# Designing an antibody against a Calditerricola peptidoglycan binding-like domain

The surface this antibody covers is made of helices and the loops beside them. It offers a nonpolar patch around a tryptophan, positively charged arginines along one helix, and exposed backbone that can take part in hydrogen bonds. It belongs to a peptidoglycan binding-like domain-containing protein from Calditerricola satsumensis, and the sequence used here may be just one domain of that protein.

Target sequence: MVIDGPLFGYAGVEYRKLVRGDRGSLVVLVQNRLRAAGYYKGSCHGVFDGATEYAVKRFQRAWGLPVTGLIGWQDYVALGLIE

The binder is an antibody Fv, the paired variable domains of a heavy chain (HC) and a light chain (LC).

Starting design: VH: QVQLQESGPGLVKPSETLSLTCTVSGGSISSGPSILGWIRQPPGKGLEWIGSIARSGITYYNPSLKSRVTISVDTSKNQFSLKMNSMTAADTAVYYCARRVLEFDDDDDDDDDEIKVYWGQGTLVTVSS VL: QSALTQPPSVSGAPGQRVAISCTGSSANIGGGFMVHWYQQLPRTAPKLLIYGNSNRQSGVPDRFSGSQSGTSASLVITGLQPEDEADYFCQSLNNIGGAQVFGTGTKVTVL

A model of the two together, with the target as the first chain:
């Protein structure tokens, strides 16, 4: 199994680090998961904005993850998107 | 005041299935971002995490128990449950339910979030013929 | 499940300082996952003391403090009181499947 560069594939999805300012379907996926878990209240519009970053930090505090405001491998695992 | 209470049989025969329910009172299990969990403690020994379920419905299980454990939520009854198959004497323990929640002030823009963990009082489950 | 390693027991006289280590690995504490500390008084459920390595939960006396370095964490109790006699457990998230792991537990005895 080959993992592509800074991106990695899992179950047909190309995962990558997400930071404030990023856009796209992966941000939508994260926003939906954060909202279902109770950390995000906005629409799942696919823009990693300030509200999204704030929700990520709350999620990280609650889960005992490094409170970075960024989405990386550890965060995807805790969101249940990656095993 | 939020309270958790375990209910279920105190005695289980070997090879049978344990079913426990945790009832939450004084607050909704759906309020705030919470993680609902089951932890056990054999008499005189340490704590062992069994599994958790997030508000999203995603479940997380202790790898050593995963093949025989199921955790579920019934939000309409304000309850969550543990089912553990194939019980043996080694499963004799006090079983705790717990709710971990990140608490923050509504409409407050300060970063004064606090983690709270509410535990049930525990219920002894003995596995014996 | 692998456990975080704690000394089985520590003791001190009233007013003294005791420290409880919690040793993990790169799979948990060393991976940047935060450490929580619980106090368990005899015949009671555990109670959260410290979350996120060093944050005291509301109502916890400031003689309890937590820290983390490398793959280890420490709970320090200064000004030891008779009511501090209890079992203490650390807990961390694990980088495998969102699993949680408790420490082996430490009995604090007040002499």
């Amino acid at each position: 199994m080959v993992i592509d560069g800074p991106l990695f594939g899992y179950a047909g999805v190309e995962y990558r680090k997400l930071v404030r300012g990023d856009r796209g379907s992966l941000v939508v996926l994260v926003q939906n998961r954060l909202r279902a878990a109770g950390y995000y209240k906005g629409s799942c519009h696919g823009v990693f904005d300030g509200a999204t970053e704030y929700a990520v930090k709350r999620f990280q505090r609650a889960w005992g993850l490094p409170v970075t405001g960024l989405i990386g491998w550890q965060d995807y695992v805790a969101l249940g998107l990656i095993e | 005041q939020v309270q958790l209470q375990e209910s279920g049989p105190g005695l289980v025969k070997p090879s049978e299935t344990l079913s426990l329910t945790c009832t939450v009172s004084g607050g909704s299990i759906s309020s705030g971002p919470s993680i609902l969990g089951w932890i056990r403690q054999p008499p005189g020994k340490g704590l062992e995490w069994i599994g958790s379920i997030a508000r999203s419905g995603i479940t997380y299980y202790n790898p050593s128990l995963k093949s025989r454990v199921t955790i579920s939520v019934d939000t309409s009854k304000n309850q969550f449950s543990l089912k553990m198959n194939s019980m043996t004497a080694a499963d004799t323990a006090v079983y705790y339910c717990a709710r971990r929640v990140l608490e923050f002030d509504d409409d407050d823009d300060d970063d004064d979030d606090e983690i709270k963990v509410y535990w049930g009082q525990g219920t002894l489950v003995t596995v014996s013929s | 499940q692998s456990a975080l390693t704690q000394p089985p027991s520590v003791s001190g006289a009233p007013g003294q300082r005791v420290a409880i280590s919690c040793t993990g690995s790169s799979a948990n504490i060393g991976g940047g996952f935060m450490v929580h500390w619980y106090q368990q008084l005899p015949r009671t459920a555990p109670k959260l003391l410290i979350y996120g390595n060093s944050n005291r939960q509301s109502g916890v006396p400031d003689r309890f403090s937590g820290s983390q370095s490398g793959t280890s964490a420490s709970l320090v109790i200064t000004g030891l009181q008779p009511e501090d006699e209890a079992d203490y457990f650390c807990q961390s998230l694990n980088n495998i499947g969102g699993a949680q792991v408790f420490g082996t537990g430490t009995k604090v005895t007040v002499l």

Every structure and binding effect described here is computed, and none is measured. Binder residues carry an HC or LC label, while unlabelled residues belong to the target. Numbering runs sequentially along each chain and follows no antibody scheme. Each variant is built on the best design so far, the incumbent, and compared with it.

1. LC G32E puts a glutamate in CDR-L1, replacing a glycine that only grazes the target's Gly64 and Pro66. The change appears highly detrimental to predicted binding, and the starting design stays. No reliable bound arrangement emerges, so there are no new contacts to inspect. The site may lack room for a charged side chain, or the loop may need glycine's flexibility.

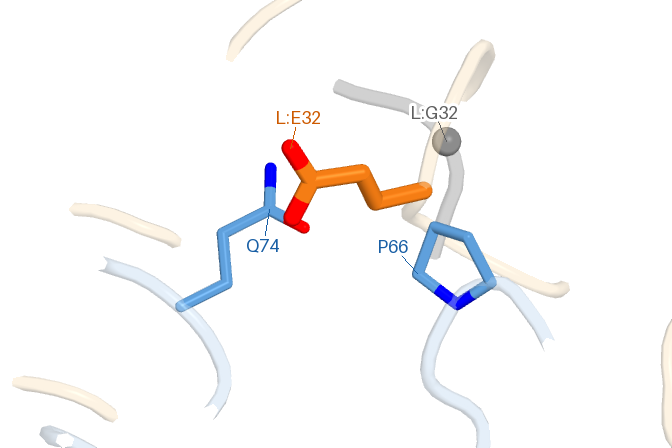
LC G32E laid onto the earlier design's pose, with the old residue in gray, the new one in orange, and target Pro66 and Gln74 in blue. These views use one predicted model apiece and draw its polar contacts as dashes; the text counts only contacts that most of the models share.

2. HC D108A removes a charge from the acidic stretch of CDR-H3, where the aspartate brushes Tyr54. The prediction flags a possible no-op for affinity, and the change is left behind. Alanine brushes the same tyrosine, while elsewhere HC Arg55 comes near the like-charged Lys41. This carboxylate probably contributes little to the interface.

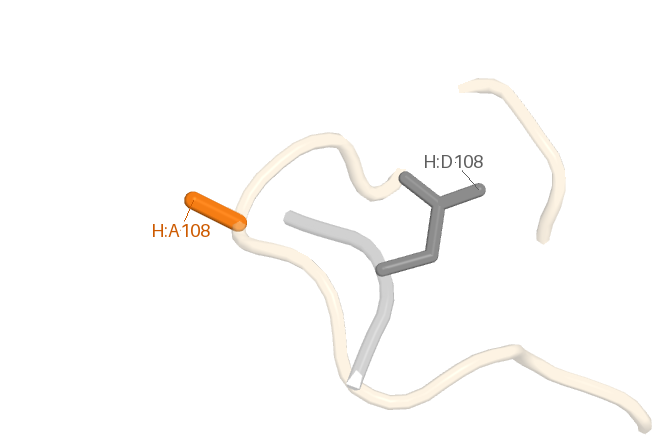
HC D108A, with the old binder laid onto the new pose and no target residue near enough to draw.

3. LC G98N adds an amide side chain in CDR-L3, where the glycine lightly touches Trp63 and Val77. Carrying it, the binder is predicted to bind far worse than the incumbent, so it is dropped. The model cannot place this variant on the target with confidence. One plausible reason is that a polar amide gives up water beside these nonpolar residues and finds no hydrogen bond partner in return.

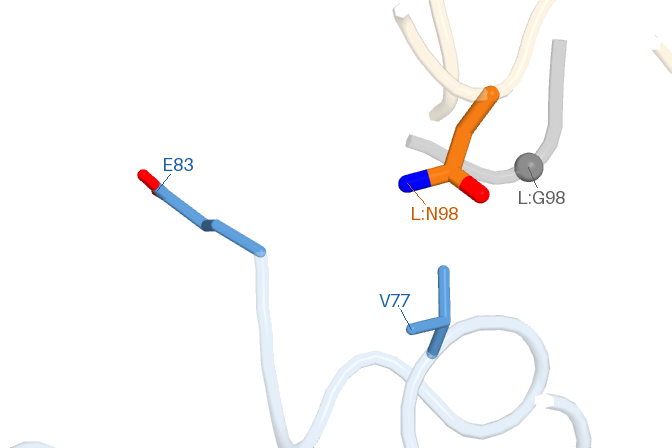
LC G98N laid onto the earlier design's pose, near target Val77 and Glu83.

4. LC G98L puts leucine in place of the same glycine beside Trp63 and Val77. It appears beneficial to predicted binding, and this variant becomes the incumbent. The leucine nestles against Trp63, Leu65, Gln74, Val77 and Ala78. Elsewhere, HC Arg100 gains a hydrogen bond to the Ala62 backbone, and HC Leu102 meets Tyr39. Leucine and asparagine have similar shapes, so the contrast between them suggests that this mostly nonpolar patch has room for a side chain, provided it is hydrophobic.

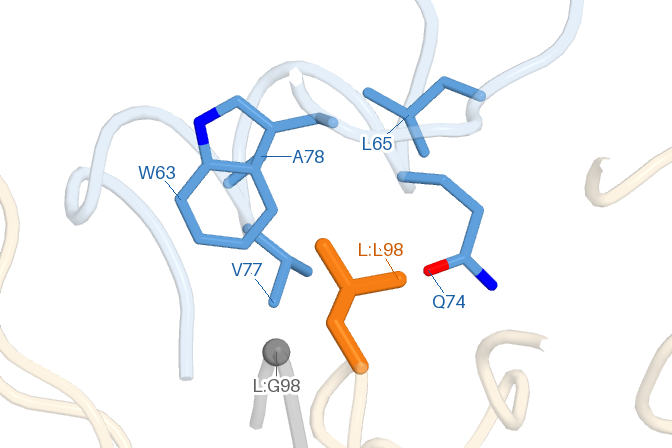
LC G98L with target Trp63, Leu65, Gln74, Val77 and Ala78.

5. HC I58F swaps a CDR-H2 isoleucine, which rests on Gly80, for an aromatic ring. The computed flag is for little or no effect on affinity, and isoleucine stays. Phenylalanine rests on the same glycine. HC Tyr60 gains a hydrogen bond to the Val77 backbone and HC Asp106 a salt bridge to Lys41, but HC Ser56 leaves Ala36 and Ala37. These shifts may cancel out.

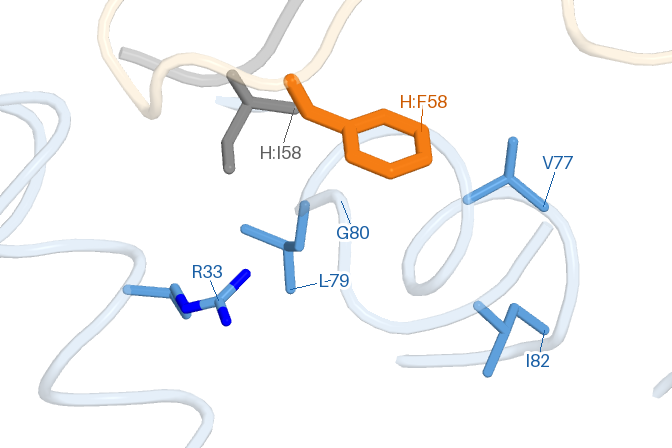
HC I58F with target Arg33, Val77, Leu79, Gly80 and Ile82.

6. HC D108S places a small polar residue in CDR-H3, where the aspartate now has no consistent target contact. With serine, the binder is expected to bind like the incumbent, which remains in place. The serine's backbone forms a hydrogen bond to Tyr54. A bond at the edge of an interface competes with water, which may be why it earns so little.

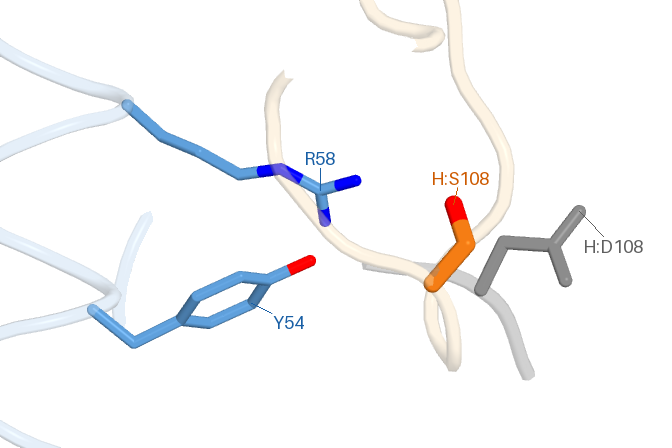
HC D108S with target Tyr54 and Arg58.

7. HC F104Y adds a hydroxyl to a CDR-H3 ring that lies against Arg58. The change appears inconsequential for modelled binding and is not kept. Tyrosine lies against Arg58 just as phenylalanine does. Aromatic rings are good partners for arginine, and the hydroxyl seems neither to help nor to hinder that pairing.

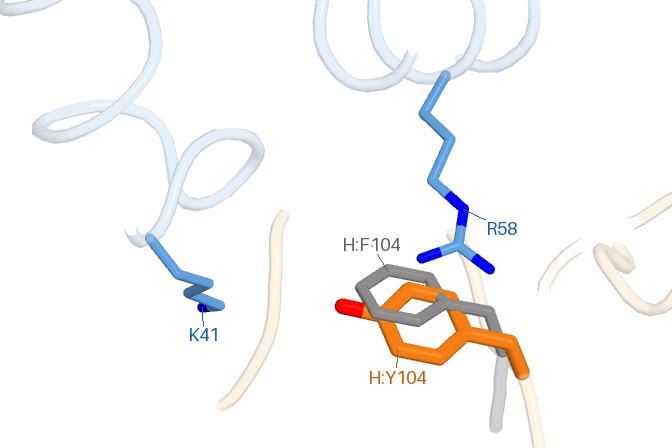
HC F104Y with target Lys41 and Arg58.

8. HC A54D introduces a negative charge in CDR-H2, at an alanine with no lasting contact to the target. The prediction flags a possible affinity gain, and the change joins LC G98L in the incumbent. The aspartate itself only skims Ala37. Its neighbour HC Arg55, however, gains a hydrogen bond to the Ala36 backbone, while HC Ser56 loses touch with Ala37 and LC Leu93 with Leu65. The benefit may be indirect, with the aspartate helping to position the arginine or its loop.

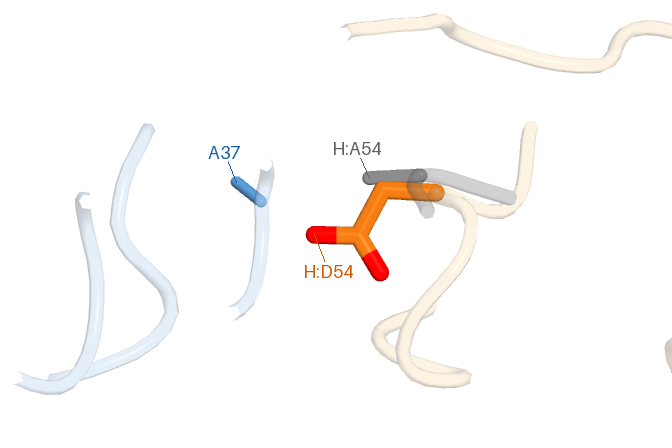
HC A54D with target Ala37.

9. HC R55W replaces that CDR-H2 arginine, which hydrogen bonds to the backbone of Arg35 and Ala36 and leans on Ala37. Carrying tryptophan, the binder is predicted to bind much worse than the incumbent, so arginine stays. The new ring covers Ala36, Ala37 and Gly38 and keeps the bond to Ala36, but the bond to Arg35 is gone. A new salt bridge from HC Asp110 to Arg61 does not rescue it. A target helix ends here, and the free carbonyls at such an end probably suit arginine's positive charge and multiple donors better than a bulky ring.

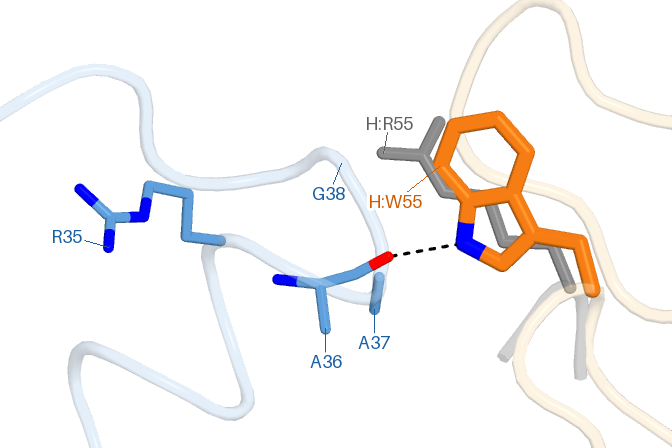
HC R55W with target Arg35, Ala36, Ala37 and Gly38.

10. HC L102M gives CDR-H3 a more flexible side chain where leucine contacts Tyr39, Arg58 and Ala62. It appears neutral for predicted binding, and the incumbent stands. Methionine keeps Arg58 and Ala62 but trades Tyr39 for Arg61, while HC Asp110 settles against Tyr54 and HC Ile115 against Ala62. Either nonpolar side chain seems able to cover this helix face.

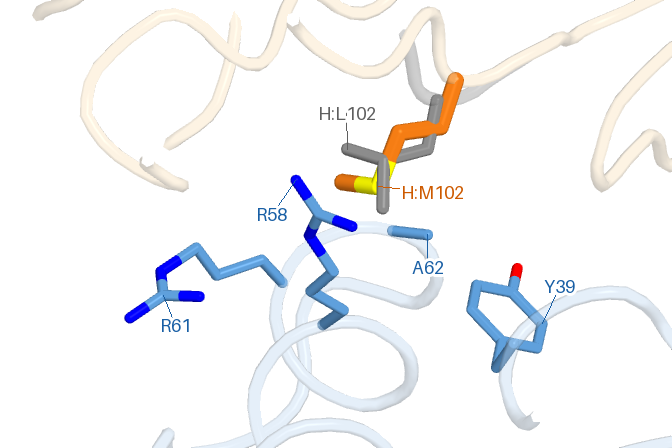
HC L102M with target Tyr39, Arg58, Arg61 and Ala62.

11. HC I58V shortens the CDR-H2 isoleucine, which in the current incumbent sits against Arg33. The computation flags this as a possible no-op for affinity, and it is not carried forward. Valine makes only faint contact with Arg33 and Gly80. Since both a larger and a smaller residue are tolerated, close packing here probably matters little.

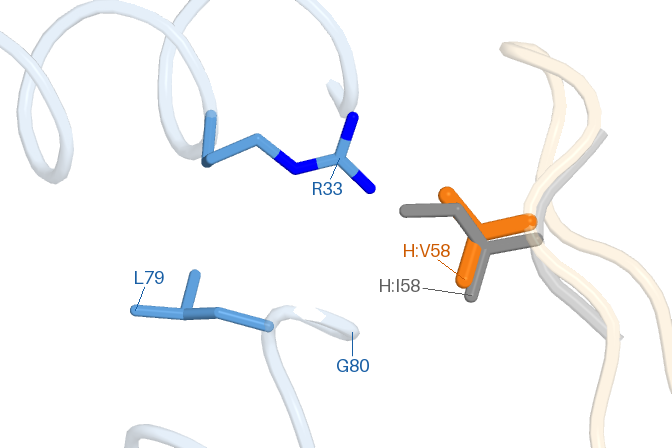
HC I58V with target Arg33, Leu79 and Gly80.

12. LC F33S removes a CDR-L1 ring that presses on Leu65 and Gln74. With this change, the binder is expected to bind worse than the incumbent, and phenylalanine is retained. Serine scarcely reaches Gly64 and Pro66. Nearby, LC Leu98 loses Trp63 and Leu65, and LC Leu93 shifts from Trp63 to Leu65, while HC Leu102 picks up Arg61. The ring likely both covers the target and supports the neighbouring LC leucines.

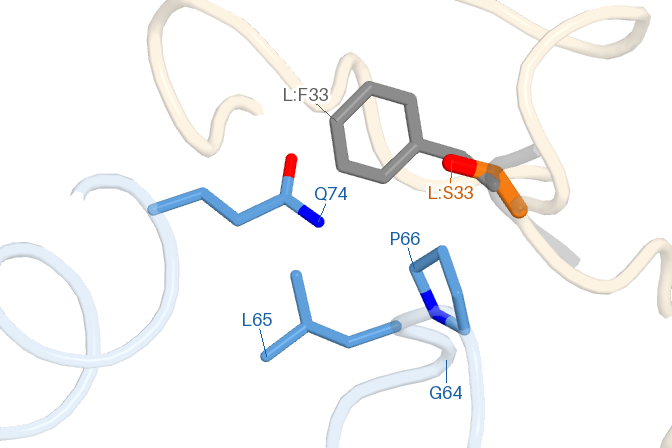
LC F33S with target Gly64, Leu65, Pro66 and Gln74.

13. HC Y60H puts a smaller ring in CDR-H2, where tyrosine lies against Trp63 and Ala78 and hydrogen bonds to the Ala78 backbone. The change appears beneficial to computed binding and enters the incumbent alongside LC G98L and HC A54D. Histidine keeps the same packing partners but bonds to the Val77 backbone instead, and LC Leu93 regains Leu65. The shorter side chain may reach the backbone with a more comfortable fit around Trp63.

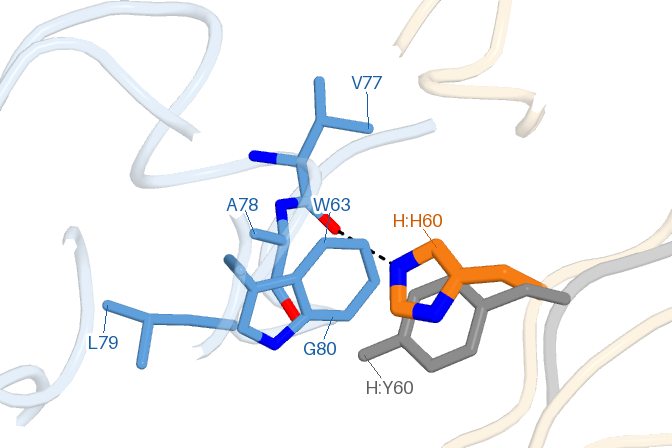
HC Y60H with target Trp63, Val77, Ala78, Leu79 and Gly80.

14. HC D113L replaces a CDR-H3 aspartate that rests on Arg58 and forms salt bridges with Arg58 and Arg61. The flag here is for essentially unchanged predicted affinity, so aspartate stays. The salt bridges vanish, and both the new leucine and HC Leu102 lie against Arg61. Exposed salt bridges often yield little net energy, and nonpolar contact with the arginine may make up the difference.

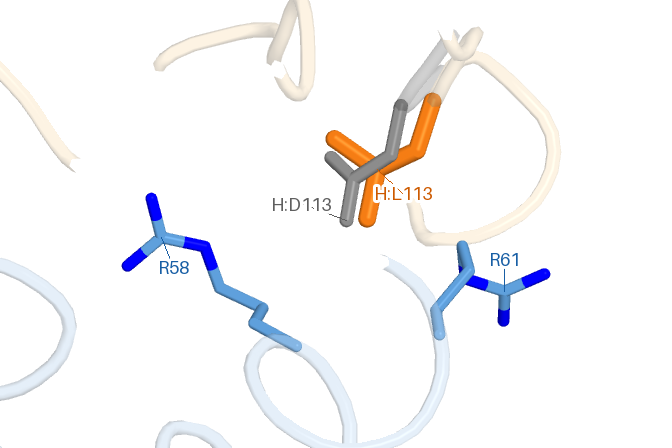
HC D113L with target Arg58 and Arg61.

15. HC D108Q tries a longer, neutral side chain at the CDR-H3 aspartate, which now just grazes Arg58. Carrying glutamine, the binder is modelled to bind like the incumbent, and the change is set aside. Glutamine makes only a glancing contact with Tyr54. Together with alanine and serine, it suggests a peripheral position whose charge is dispensable.

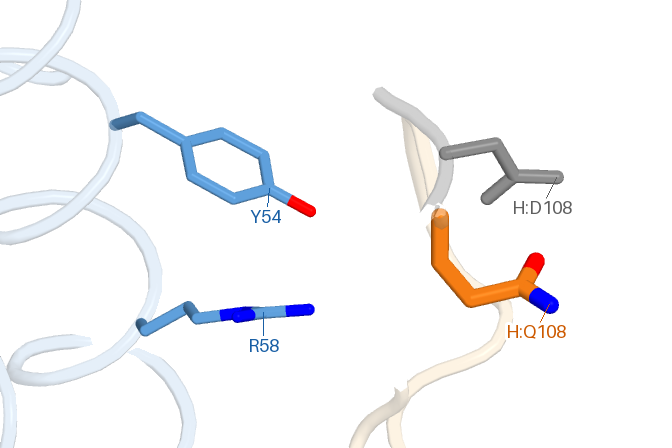
HC D108Q with target Tyr54 and Arg58.

16. LC F33Y adds a hydroxyl to the CDR-L1 ring, which currently covers Leu65, Pro66 and Gln74. It appears to make no real difference to predicted binding, and phenylalanine remains. Tyrosine holds on to Leu65 and Pro66, though not Gln74. Set beside the serine variant, this suggests that what counts is a ring against the target loop.

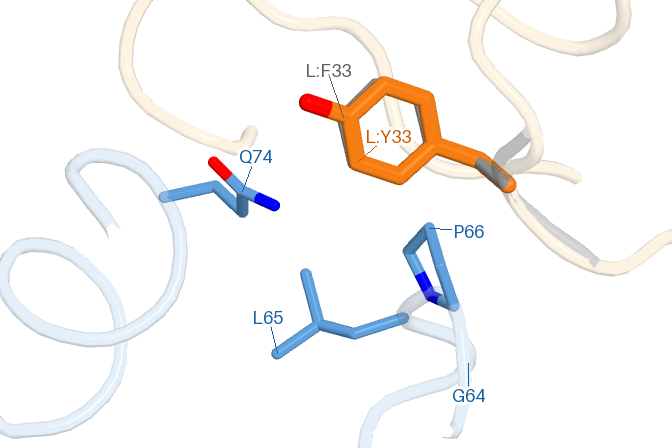
LC F33Y with target Gly64, Leu65, Pro66 and Gln74.

17. HC I115L moves the branch point of a CDR-H3 side chain that lightly touches Arg61 and Ala62. The prediction flags a possible no-op for affinity, leaving the incumbent as it is. Leucine touches the same residues just as lightly. HC Leu102 and HC Asp110 gain contact with Arg61, and HC Asp106 forms a salt bridge with Lys41. The contacts alone do not explain why these additions bring no benefit.

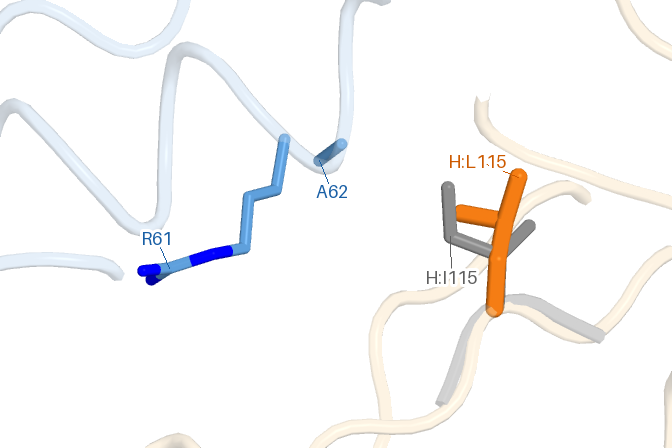
HC I115L with target Arg61 and Ala62.

18. LC L98V trims the CDR-L3 leucine that sits among Trp63, Leu65, Gln74, Val77 and Ala78. With valine, the binder is predicted to bind about as well as the incumbent, and leucine is kept. Valine gives up Leu65 but reaches the rest of the patch. Considering glycine and asparagine too, nonpolar bulk seems to matter more here than exact shape.

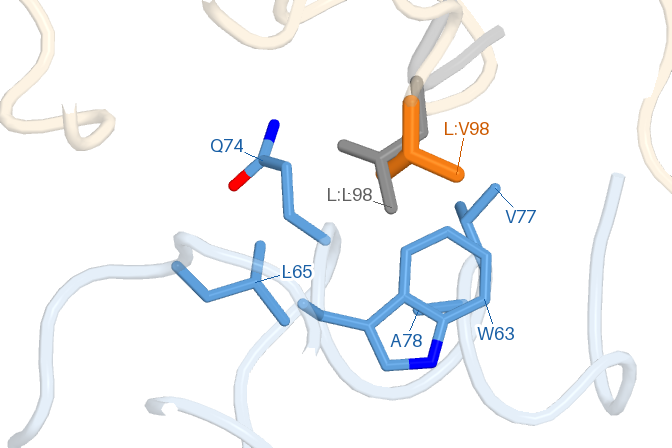
LC L98V with target Trp63, Leu65, Gln74, Val77 and Ala78.

The best design overall is LC G98L + HC A54D + HC Y60H. It is predicted to bind far better than the starting design, and its interface is modelled with confidence.

Final design: VH: QVQLQESGPGLVKPSETLSLTCTVSGGSISSGPSILGWIRQPPGKGLEWIGSIDRSGITHYNPSLKSRVTISVDTSKNQFSLKMNSMTAADTAVYYCARRVLEFDDDDDDDDDEIKVYWGQGTLVTVSS VL: QSALTQPPSVSGAPGQRVAISCTGSSANIGGGFMVHWYQQLPRTAPKLLIYGNSNRQSGVPDRFSGSQSGTSASLVITGLQPEDEADYFCQSLNNIGLAQVFGTGTKVTVL

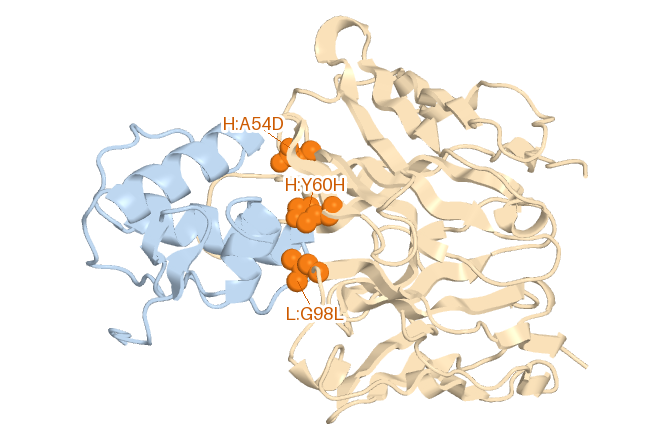
The whole final complex, with the target in pale blue, the binder in pale orange, and the side chains that differ from the start as orange spheres.

So what does this target want from a binder? The predictions favor close nonpolar coverage of the patch formed by Trp63, Leu65, Val77 and Ala78. That means leucine or valine at LC 98, and phenylalanine or tyrosine at LC 33. At HC 60 they prefer histidine to tyrosine, with the ring against Trp63 and a hydrogen bond to the Val77 backbone. HC Ile35 and LC Leu93 also meet this patch, and LC Met34 and HC Arg100 bond to the backbone beside it, although no variant tests those residues.

At the helix end around Arg35 and Ala36, the predictions favor arginine at HC 55 to bond with the backbone, and aspartate next door at HC 54. The face bearing Arg58 and Arg61 is more forgiving. It accepts conservative swaps at HC 102, 104 and 115, and even leucine in place of the salt-bridging HC Asp113. HC 58 and HC 108 likewise tolerate every residue tried, without any gain.

The changes to avoid are glutamate in place of LC Gly32, polar asparagine at LC 98 and tryptophan in place of HC Arg55, each of which brings a large predicted loss in binding. Trading the LC 33 ring for serine carries a smaller but clear predicted cost.